# Substitutions in a minibinder against a HIT domain-containing protein

The target was a HIT domain-containing protein from Actinomycetes.

Target sequence: MFNHEPDGYRCPFCRVLAGIDDEANTQRDIVLRTADAAALIAPRWWPNNHGHVLVVPTAHHENLYDLPDRYGHAVHDVVRRVAVAMRDSYGCDGVSTRQHNEPAGDQDVWHHHVHVFPRYVGDDLHGSTPYERFVPG

Starting binder sequence: SSDLKLKLILMAAKFIQMGSDEENYVENPEPDDKDFDGITIKAKKIKDDDDGEVEIEATLKDENGNVVAVYRIKIKNGRSKVKRVR

A model of the two together, with the target as the first chain:
């Protein structure tokens, strides 16, 4: 529903979950995996919010609109677990979550994912520009 | 209770991505885990080999600097294991 992925889309999340490493995502990035959801350290970082986590359904669903309840519940459960653990593990002042749908909603990977950001007082997440932490090759 | 395994895995995964062998440490802010009040965690990469295995040692110290626990976090093939070794 309201899909934007091209024919033959090479989904980076499906690939890494199937054991296929690439420049952006490797097996080392996977921090939690259940039957229906997985959590990964993100390949793109904001300058003051390093190590944010992406939570994805293990099956390919492009966006929130098409996400079956089974995967929505699994994703939410993993988001909650990660957020609580991140508070303690990163020593952050708080946690933000973000989820984007369609190009106008800032979606740029056509597989449902929820960002879990460590937040710090004064971190200026919304005013900063993300960067790729890997070198293409 | 707290999800200590996931906390240690997150710390280890972030530490690996920083590309440094230097010790990293976080304060344990979990107030409901009262046995660890005043605990700091120091992390050190102790193995990073060509077959994709990484091992991190996390040392938990009390406010007096006494070691109260040591964990090993092994990450290989998209799987993580946590073992208390002290």
């Amino acid at each position: 529903m309201f899909n934007h992925e091209p024919d033959g889309y090479r989904c980076p999340f499906c690939r890494v979950l199937a054991g296929i490493d690439d420049e952006a995502n490797t097996q080392r990035d996977i921090v939690l995996r259940t039957a229906d959801a997985a959590a990964l350290i993100a390949p793109r970082w904001w300058p003051n919010n390093h190590g944010h986590v992406l939570v994805v359904p293990t099956a390919h669903h492009e966006n929130l609109y098409d996400l079956p309840d089974r995967y929505g519940h699994a994703v939410h459960d993993v988001v909650r677990r990660v957020a609580v653990a991140m508070r303690d593990s990163y020593g952050c002042d708080g946690v933000s979550t973000r989820q984007h749908n369609e190009p106008a909603g800032d979606q740029d990977v056509w597989h449902h994912h929820v960002h879990v950001f460590p937040r710090y007082v004064g971190d200026d997440l919304h005013g900063s520009t993300p960067y790729e932490r890997f070198v293409p090759g | 209770s707290s999800d200590l395994k996931l906390k240690l895995i997150l710390m280890a995964a972030k530490f690996i991505q920083m590309g440094s062998d230097e010790e990293n440490y976080v304060e344990n802010p979990e107030p409901d885990d009262k046995d660890f009040d005043g605990i700091t965690i120091k992390a050190k990469k102790i193995k990073d080999d060509d077959d994709g295995e990484v091992e991190i040692e996390a040392t938990l110290k009390d406010e007096n600097g006494n070691v109260v626990a040591v964990y090993r976090i092994k990450i290989k093939n998209g799987r993580s294991k946590v073992k208390r070794v002290r």

All structures and binding outcomes described here came from computation rather than from experimental measurement.

## Q17R/M18Q

Q17R/M18Q in the binder's first helix gave a predicted better binder than the starting design. Q17 had hydrogen-bonded to target D29 and R133 and rested against W45 and R133. R17 formed a salt bridge with D29, hydrogen-bonded to the target backbone at A24 and R133, and extended its packing to P43. Binder M18 had made no stable contact, whereas Q18 lay against target W45 and made a backbone hydrogen bond with R133. Either substitution could have contributed, and both were carried forward as the baseline, the design against which the next mutant was compared.

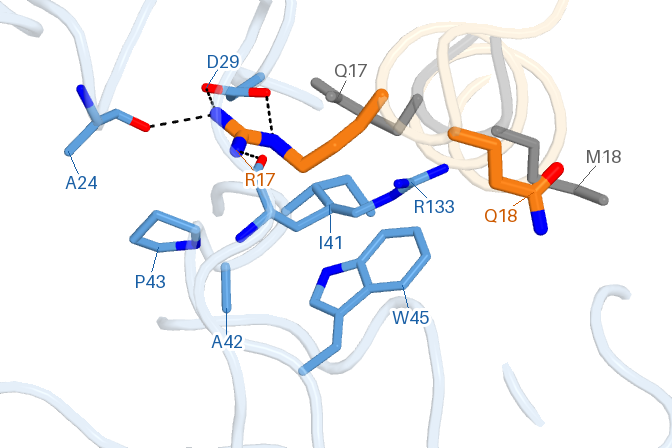
Q17R/M18Q near target A24, D29, P43, W45 and R133, with old side chains in gray, new ones in orange and target residues in blue. In every panel, a dashed line is a polar contact in that particular model; only those that persist from model to model count as bonds in the text.

## K14E/P29I

The K14E/P29I mutant underperformed the baseline in predicted binding, and could not be placed reliably on the target. Binder K14 had lain against target W45, H50, G51 and Y90, while loop residue P29 had only grazed target D88 and G91. Glutamate reverses lysine's charge and offers less hydrocarbon to aromatic rings, so K14E seemed the likelier cause.

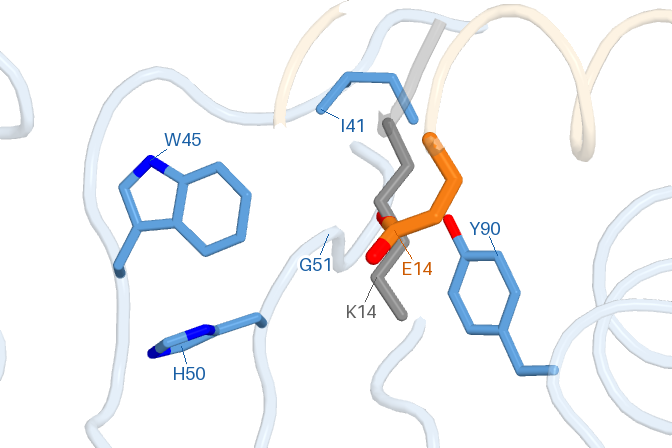
K14E among target W45, H50, G51 and Y90.

## I9M/D48T

The computed verdict on I9M/D48T was reduced binding. In the binder's helix, M9 met target V31 just as I9 had. In its first strand, however, D48 had formed a salt bridge with target R28, which the neutral T48 scarcely reached. Losing this charge pair probably outweighed the new contacts of binder L6 with target V31 and V82.

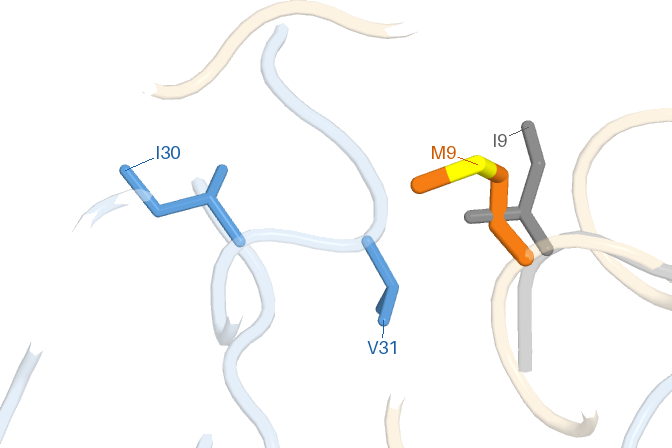
I9M beside target I30 and V31.

## K7D/I16L

The K7D/I16L mutant was predicted to bind the target more tightly than the baseline, and replaced it. Binder L16 settled against target R28, which I16 had only brushed. Elsewhere, binder S2 gained a hydrogen bond to target D88 and binder L10 reached target Y90, although binder K14 lost target W45.

The contacts at position 7 did not explain the gain. D7 gave up lysine's salt bridge with target D88 and backbone hydrogen bond with S89, and placed a like charge near D88. The new contacts along the binder may have compensated.

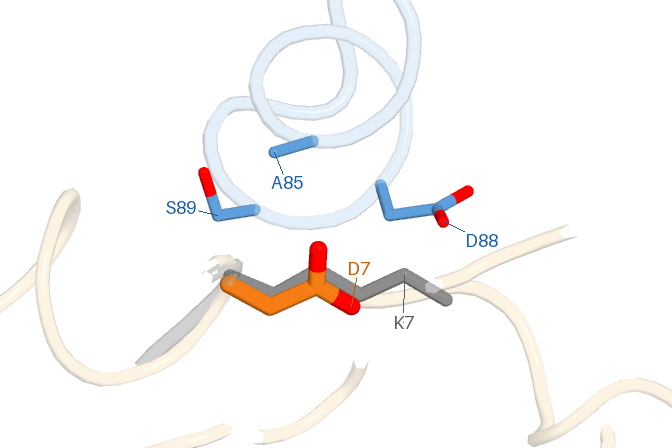
K7D near target A85, D88 and S89.

## Q18R/E53N

For the Q18R/E53N mutant, the predicted strength of binding shrank sharply, and no dependable complex emerged. Binder Q18 had engaged target W45 and R133, while E53, in the second strand, had been at the edge of contact with target R28. Both substitutions made the binder more positive near target arginines, which suggested an electrostatic penalty.

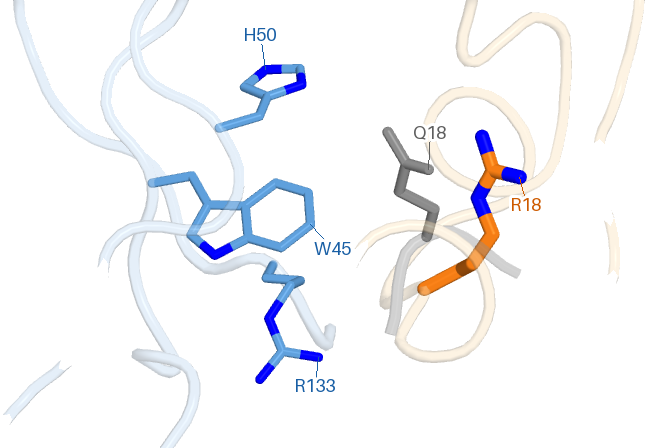
Q18R near target W45, H50 and R133.

## L6E/Y25R

For modelled binding to the target, L6E/Y25R was very harmful, leaving the binder's position uncertain. Helix residue L6 had nestled against target L32, R81 and A85, whereas Y25, in a binder loop, had no lasting contact. The cost of burying a carboxylate in this largely nonpolar patch was a plausible explanation, even with R81 nearby.

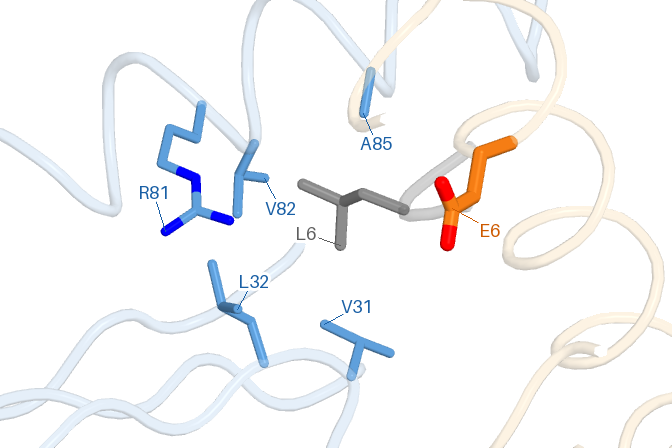
L6E, superimposed on the earlier design's pose, with target V31, L32, R81, V82 and A85.

## S1M/R17N

S1M/R17N was predicted to make a far poorer binder than the baseline, with no reliable binding arrangement. The binder's terminal S1 had merely skimmed target V84, but R17 had paired with target D29 and bonded to the backbone of A24 and R133. Asparagine, short and uncharged, probably could not span these partners.

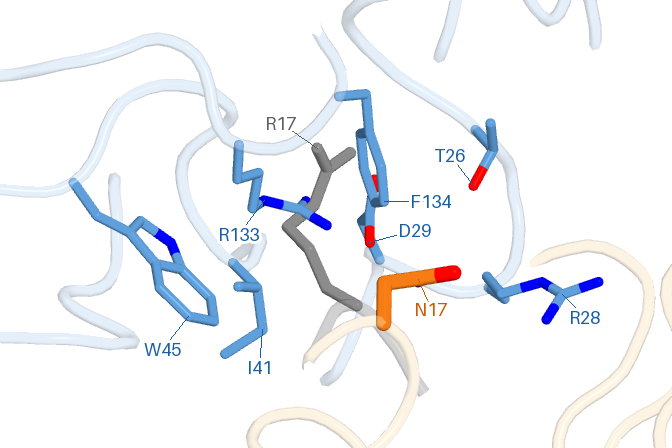
R17N near target D29, I41, W45 and R133.

## L6I/R17Q

In computed binding, the L6I/R17Q mutant fell far short of the baseline, and its placement was unresolved. Restoring glutamine at binder position 17 removed the charge that paired with target D29, while the β-branched I6 may have fitted poorly against target L32, R81 and A85. Since the starting design had formed an interface with Q17, the reversion alone might not have accounted for so large a loss.

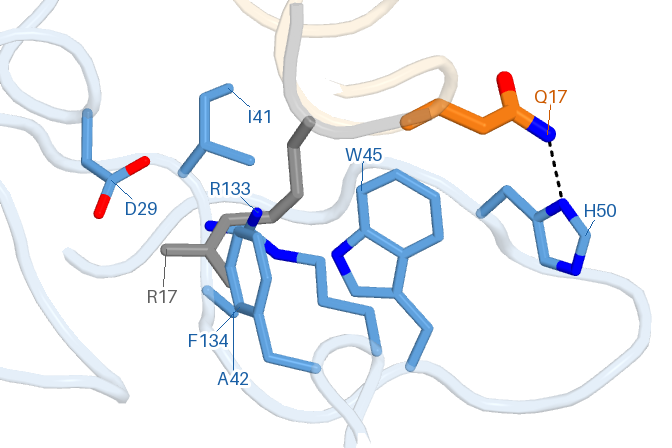
R17Q near target D29, I41, W45 and R133.

## S2R/R17M

The predicted verdict on S2R/R17M was greatly reduced binding, without a trustworthy model of the complex. Binder S2 had hydrogen-bonded to target D88, and although arginine could in principle pair with that acid, it is much bulkier. Methionine at position 17 preserved some of arginine's length but could not form its salt bridge with target D29, hinting that packing alone was insufficient there.

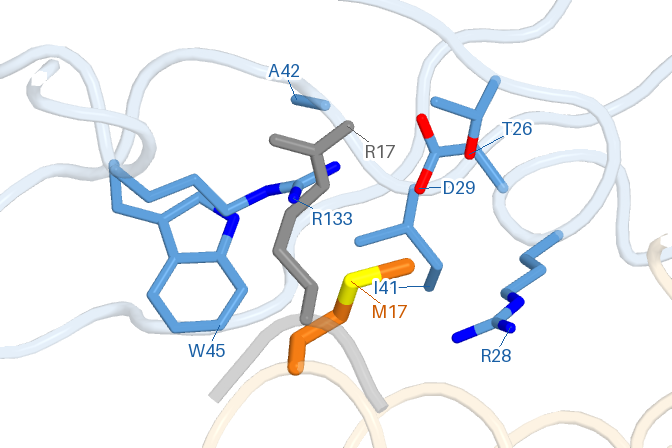
R17M near target R28, D29, I41, W45 and R133.

## L6F/E30L

For predicted binding, L6F/E30L was beneficial, and both substitutions entered the baseline. Binder F6 kept leucine's contacts with target L32, R81 and A85 and added V31 and V82. The larger ring appeared to fill this hydrophobic patch, between a target strand and helix, more completely. Binder loop position 30 made no stable contact as either residue, so F6 was the likelier contributor, although it was not tested alone.

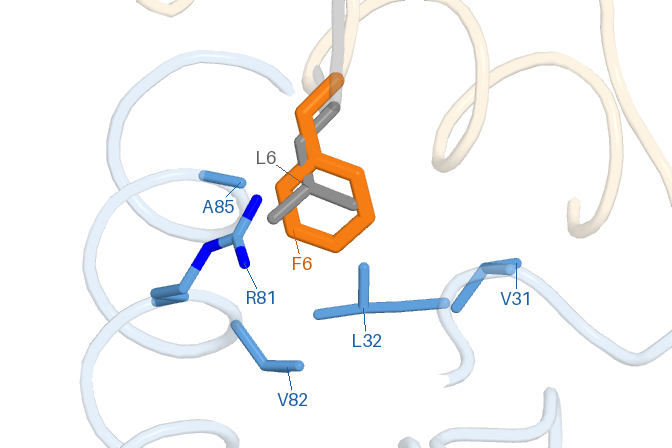
L6F among target V31, L32, R81, V82 and A85.

## L10Y/E27R

With L10Y/E27R, the expected strength of binding dropped steeply, and the binder found no well-defined position. Its helix residue L10 had sat among target V31, A85, M86 and Y90, while its loop residue E27 had hardly touched target S89. Tyrosine may have been too large, and its hydroxyl too polar, for the space that leucine occupied.

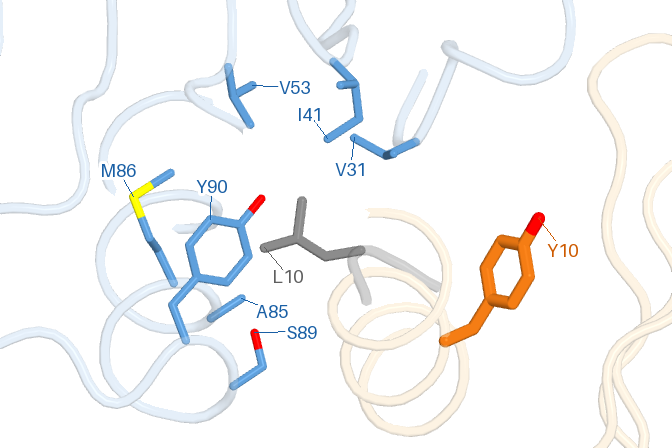
L10Y, overlaid on the earlier design's pose, with target V31, A85, M86 and Y90.

## K14L/Q18E

K14L/Q18E was severely detrimental to computed binding, and the new contacts could not be established. Binder K14 had stretched along target H50, G51 and Y90, a surface that the shorter, branched leucine might not follow. Q18E kept the shape of the side chain beside target W45 but made it negative, and the nearby target R133 evidently did not rescue the pair.

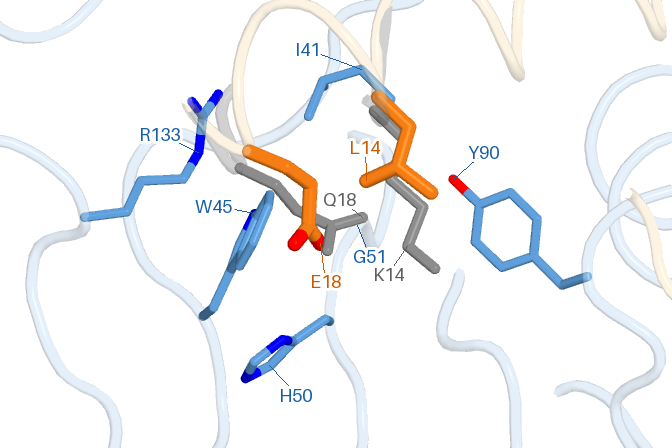
K14L/Q18E near target W45, H50, G51, Y90 and R133.

## L16E/R17S

L16E/R17S yielded what was predicted to be a much poorer binder than the baseline, with no settled orientation. Binder R17 had by then been packing against target I41, P43, W45, R133 and V135 as well as pairing with D29, and serine could have replaced little of this. E16 exchanged leucine's packing against target R28 for a possible charge pair, which apparently did not offset the loss.

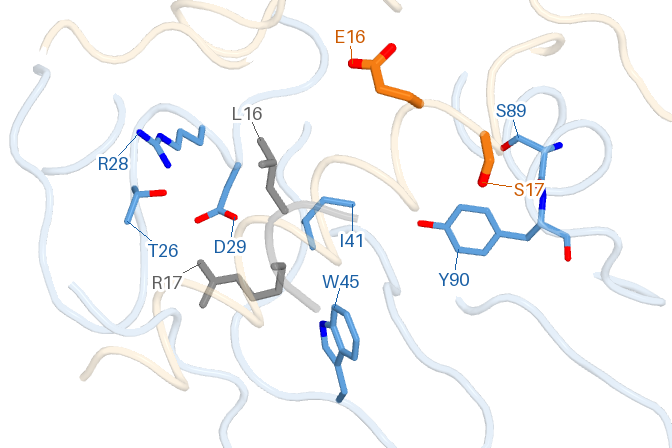
L16E/R17S, superimposed on the earlier design's pose, with target R28, D29, I41 and W45.

## F6H/D48E

The F6H/D48E mutant's modelled binding trailed the baseline by a wide margin, and no convincing complex was obtained. Histidine kept a ring at binder position 6, but a smaller and more polar one, probably ill suited to target V31, L32 and V82. D48E retained the charge facing target R28, although its extra length could have disturbed that salt bridge.

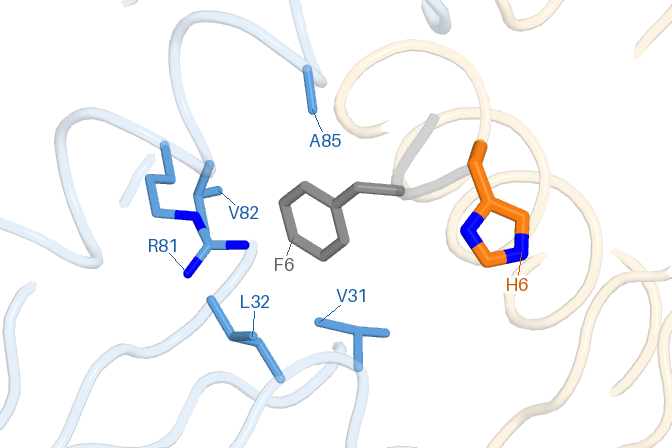
F6H, overlaid on the earlier design's pose, with target V31, L32, R81, V82 and A85.

## V26A/G52S

The verdict on V26A/G52S was weaker predicted binding. Binder loop residue V26 had lightly touched target D88, S89 and Y90, and A26 lost even that contact. Position 52, in the binder's second strand, had no persistent target contact before or after. These small differences did not clearly explain the result.

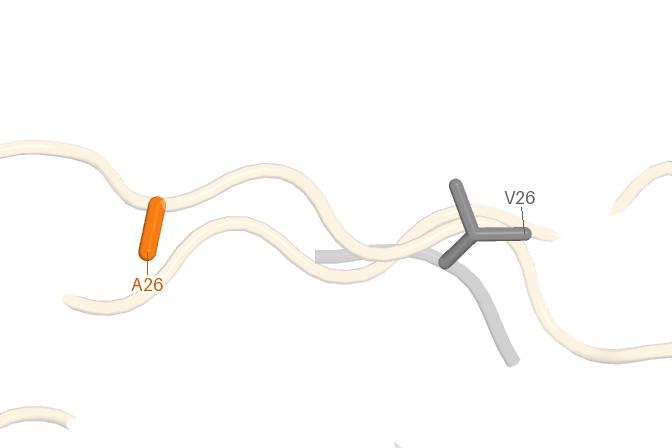
V26A, with the old binder laid onto the new pose and no target residue close enough to be drawn.

## F6S/L10E

The complex with the F6S/L10E mutant was predicted to be far less tight than the baseline, and its geometry was uncertain. Binder F6 and L10, a helical turn apart, had together covered the nonpolar surface around target V31 and A85. Replacing them with a small polar residue and an acid presumably dismantled the main hydrophobic contact.

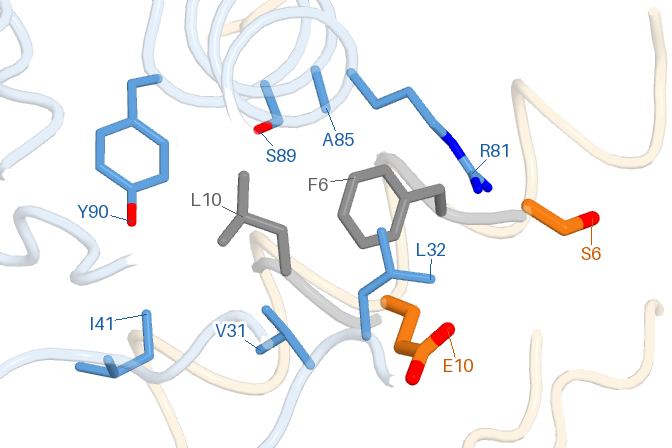
F6S/L10E, superimposed on the earlier design's pose, with target V31, L32, R81, A85 and Y90.

## F36D/A43L

For the F36D/A43L mutant, the computed strength of binding grew, and it became the baseline. Neither binder position, 36 in a loop or 43 in the first strand, was in steady contact with the target before or after. Binder M11 newly rested against target S89, so an adjustment of the fold may have reseated the helix, but direct contacts at the substituted sites offered no explanation.

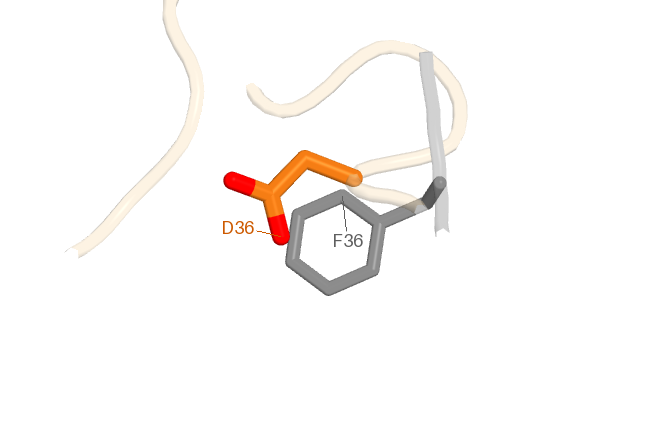
F36D, with no target residue near enough to be drawn.

## F6Y/Q18Y

F6Y/Q18Y was strongly harmful to predicted binding. Binder Y18 preserved glutamine's packing against target W45 and its backbone hydrogen bond with R133. Y6, in contrast, retained only target L32, losing V31, R81, V82 and A85. This pointed to the added hydroxyl at position 6, which the hydrophobic patch may have had neither room nor a partner for.

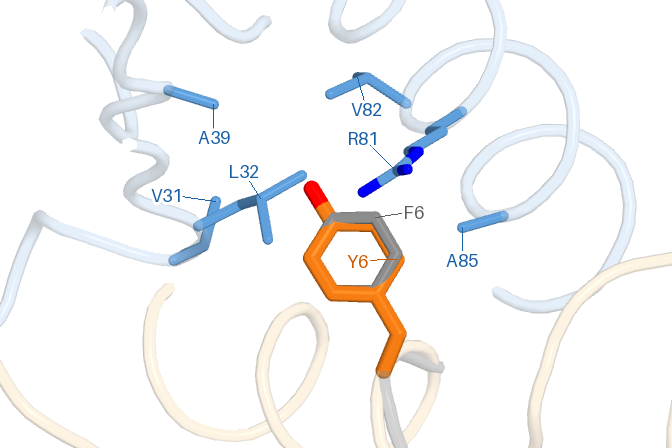
F6Y near target V31, L32, A39, R81, V82 and A85.

## K14P/R17Q

K14P/R17Q was expected to give a far weaker binder than the baseline, and could not be positioned with confidence. Proline probably distorted the binder's helix while removing lysine's reach toward target H50, G51 and Y90. Glutamine again lacked the charge to pair with target D29, and the two effects could not be separated.

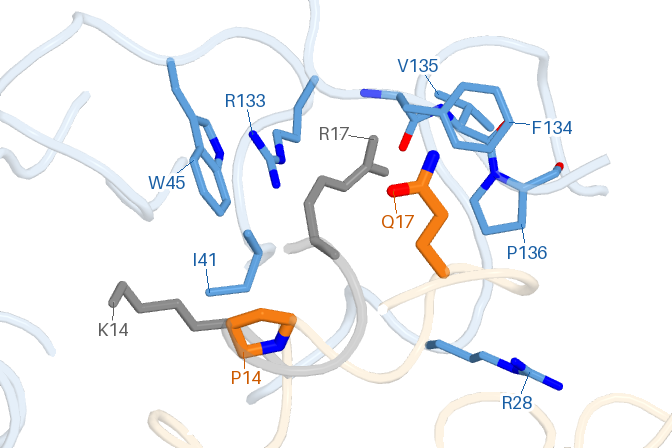
K14P/R17Q, overlaid on the earlier design's pose, with target I41, W45, R133 and V135.

## The final design and the target's preferences

The best design was the F36D/A43L mutant, which also carried Q17R/M18Q, K7D/I16L and L6F/E30L. It was predicted to bind far better than the starting design, and its interface was modelled with confidence.

Final binder sequence: SSDLKFDLILMAAKFLRQGSDEENYVENPLPDDKDDDGITIKLKKIKDDDDGEVEIEATLKDENGNVVAVYRIKIKNGRSKVKRVR

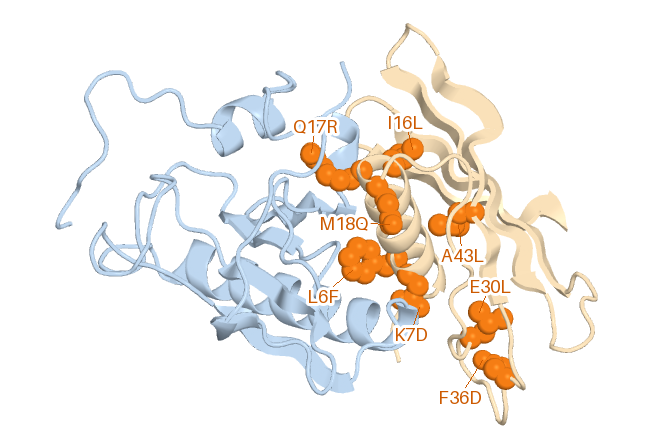
The whole final complex, with the target in pale blue, the binder in pale orange and side chains that differ from the start as orange spheres.

The predictions favored an interface carried by the binder's first helix. At one end, hydrophobic F6, I9 and L10 covered the surface around target V31, L32 and A85. At the other, the long, positive R17 combined a salt bridge to target D29 with backbone hydrogen bonding and broad packing, beside a neutral Q18 against target W45. Between them, the favored designs kept the long K14 side chain along target H50, G51 and Y90. Binder L16 and the acidic D48 engaged target R28, and the small, polar S2 bonded to target D88.

The predictions disfavored mutants with polar residues, including tyrosine, at binder position 6, tyrosine or glutamate at 10, a charge at 18, or any tested replacement of K14, R17 or D48. Because substitutions were always made in pairs, these preferences for individual positions remained inferences.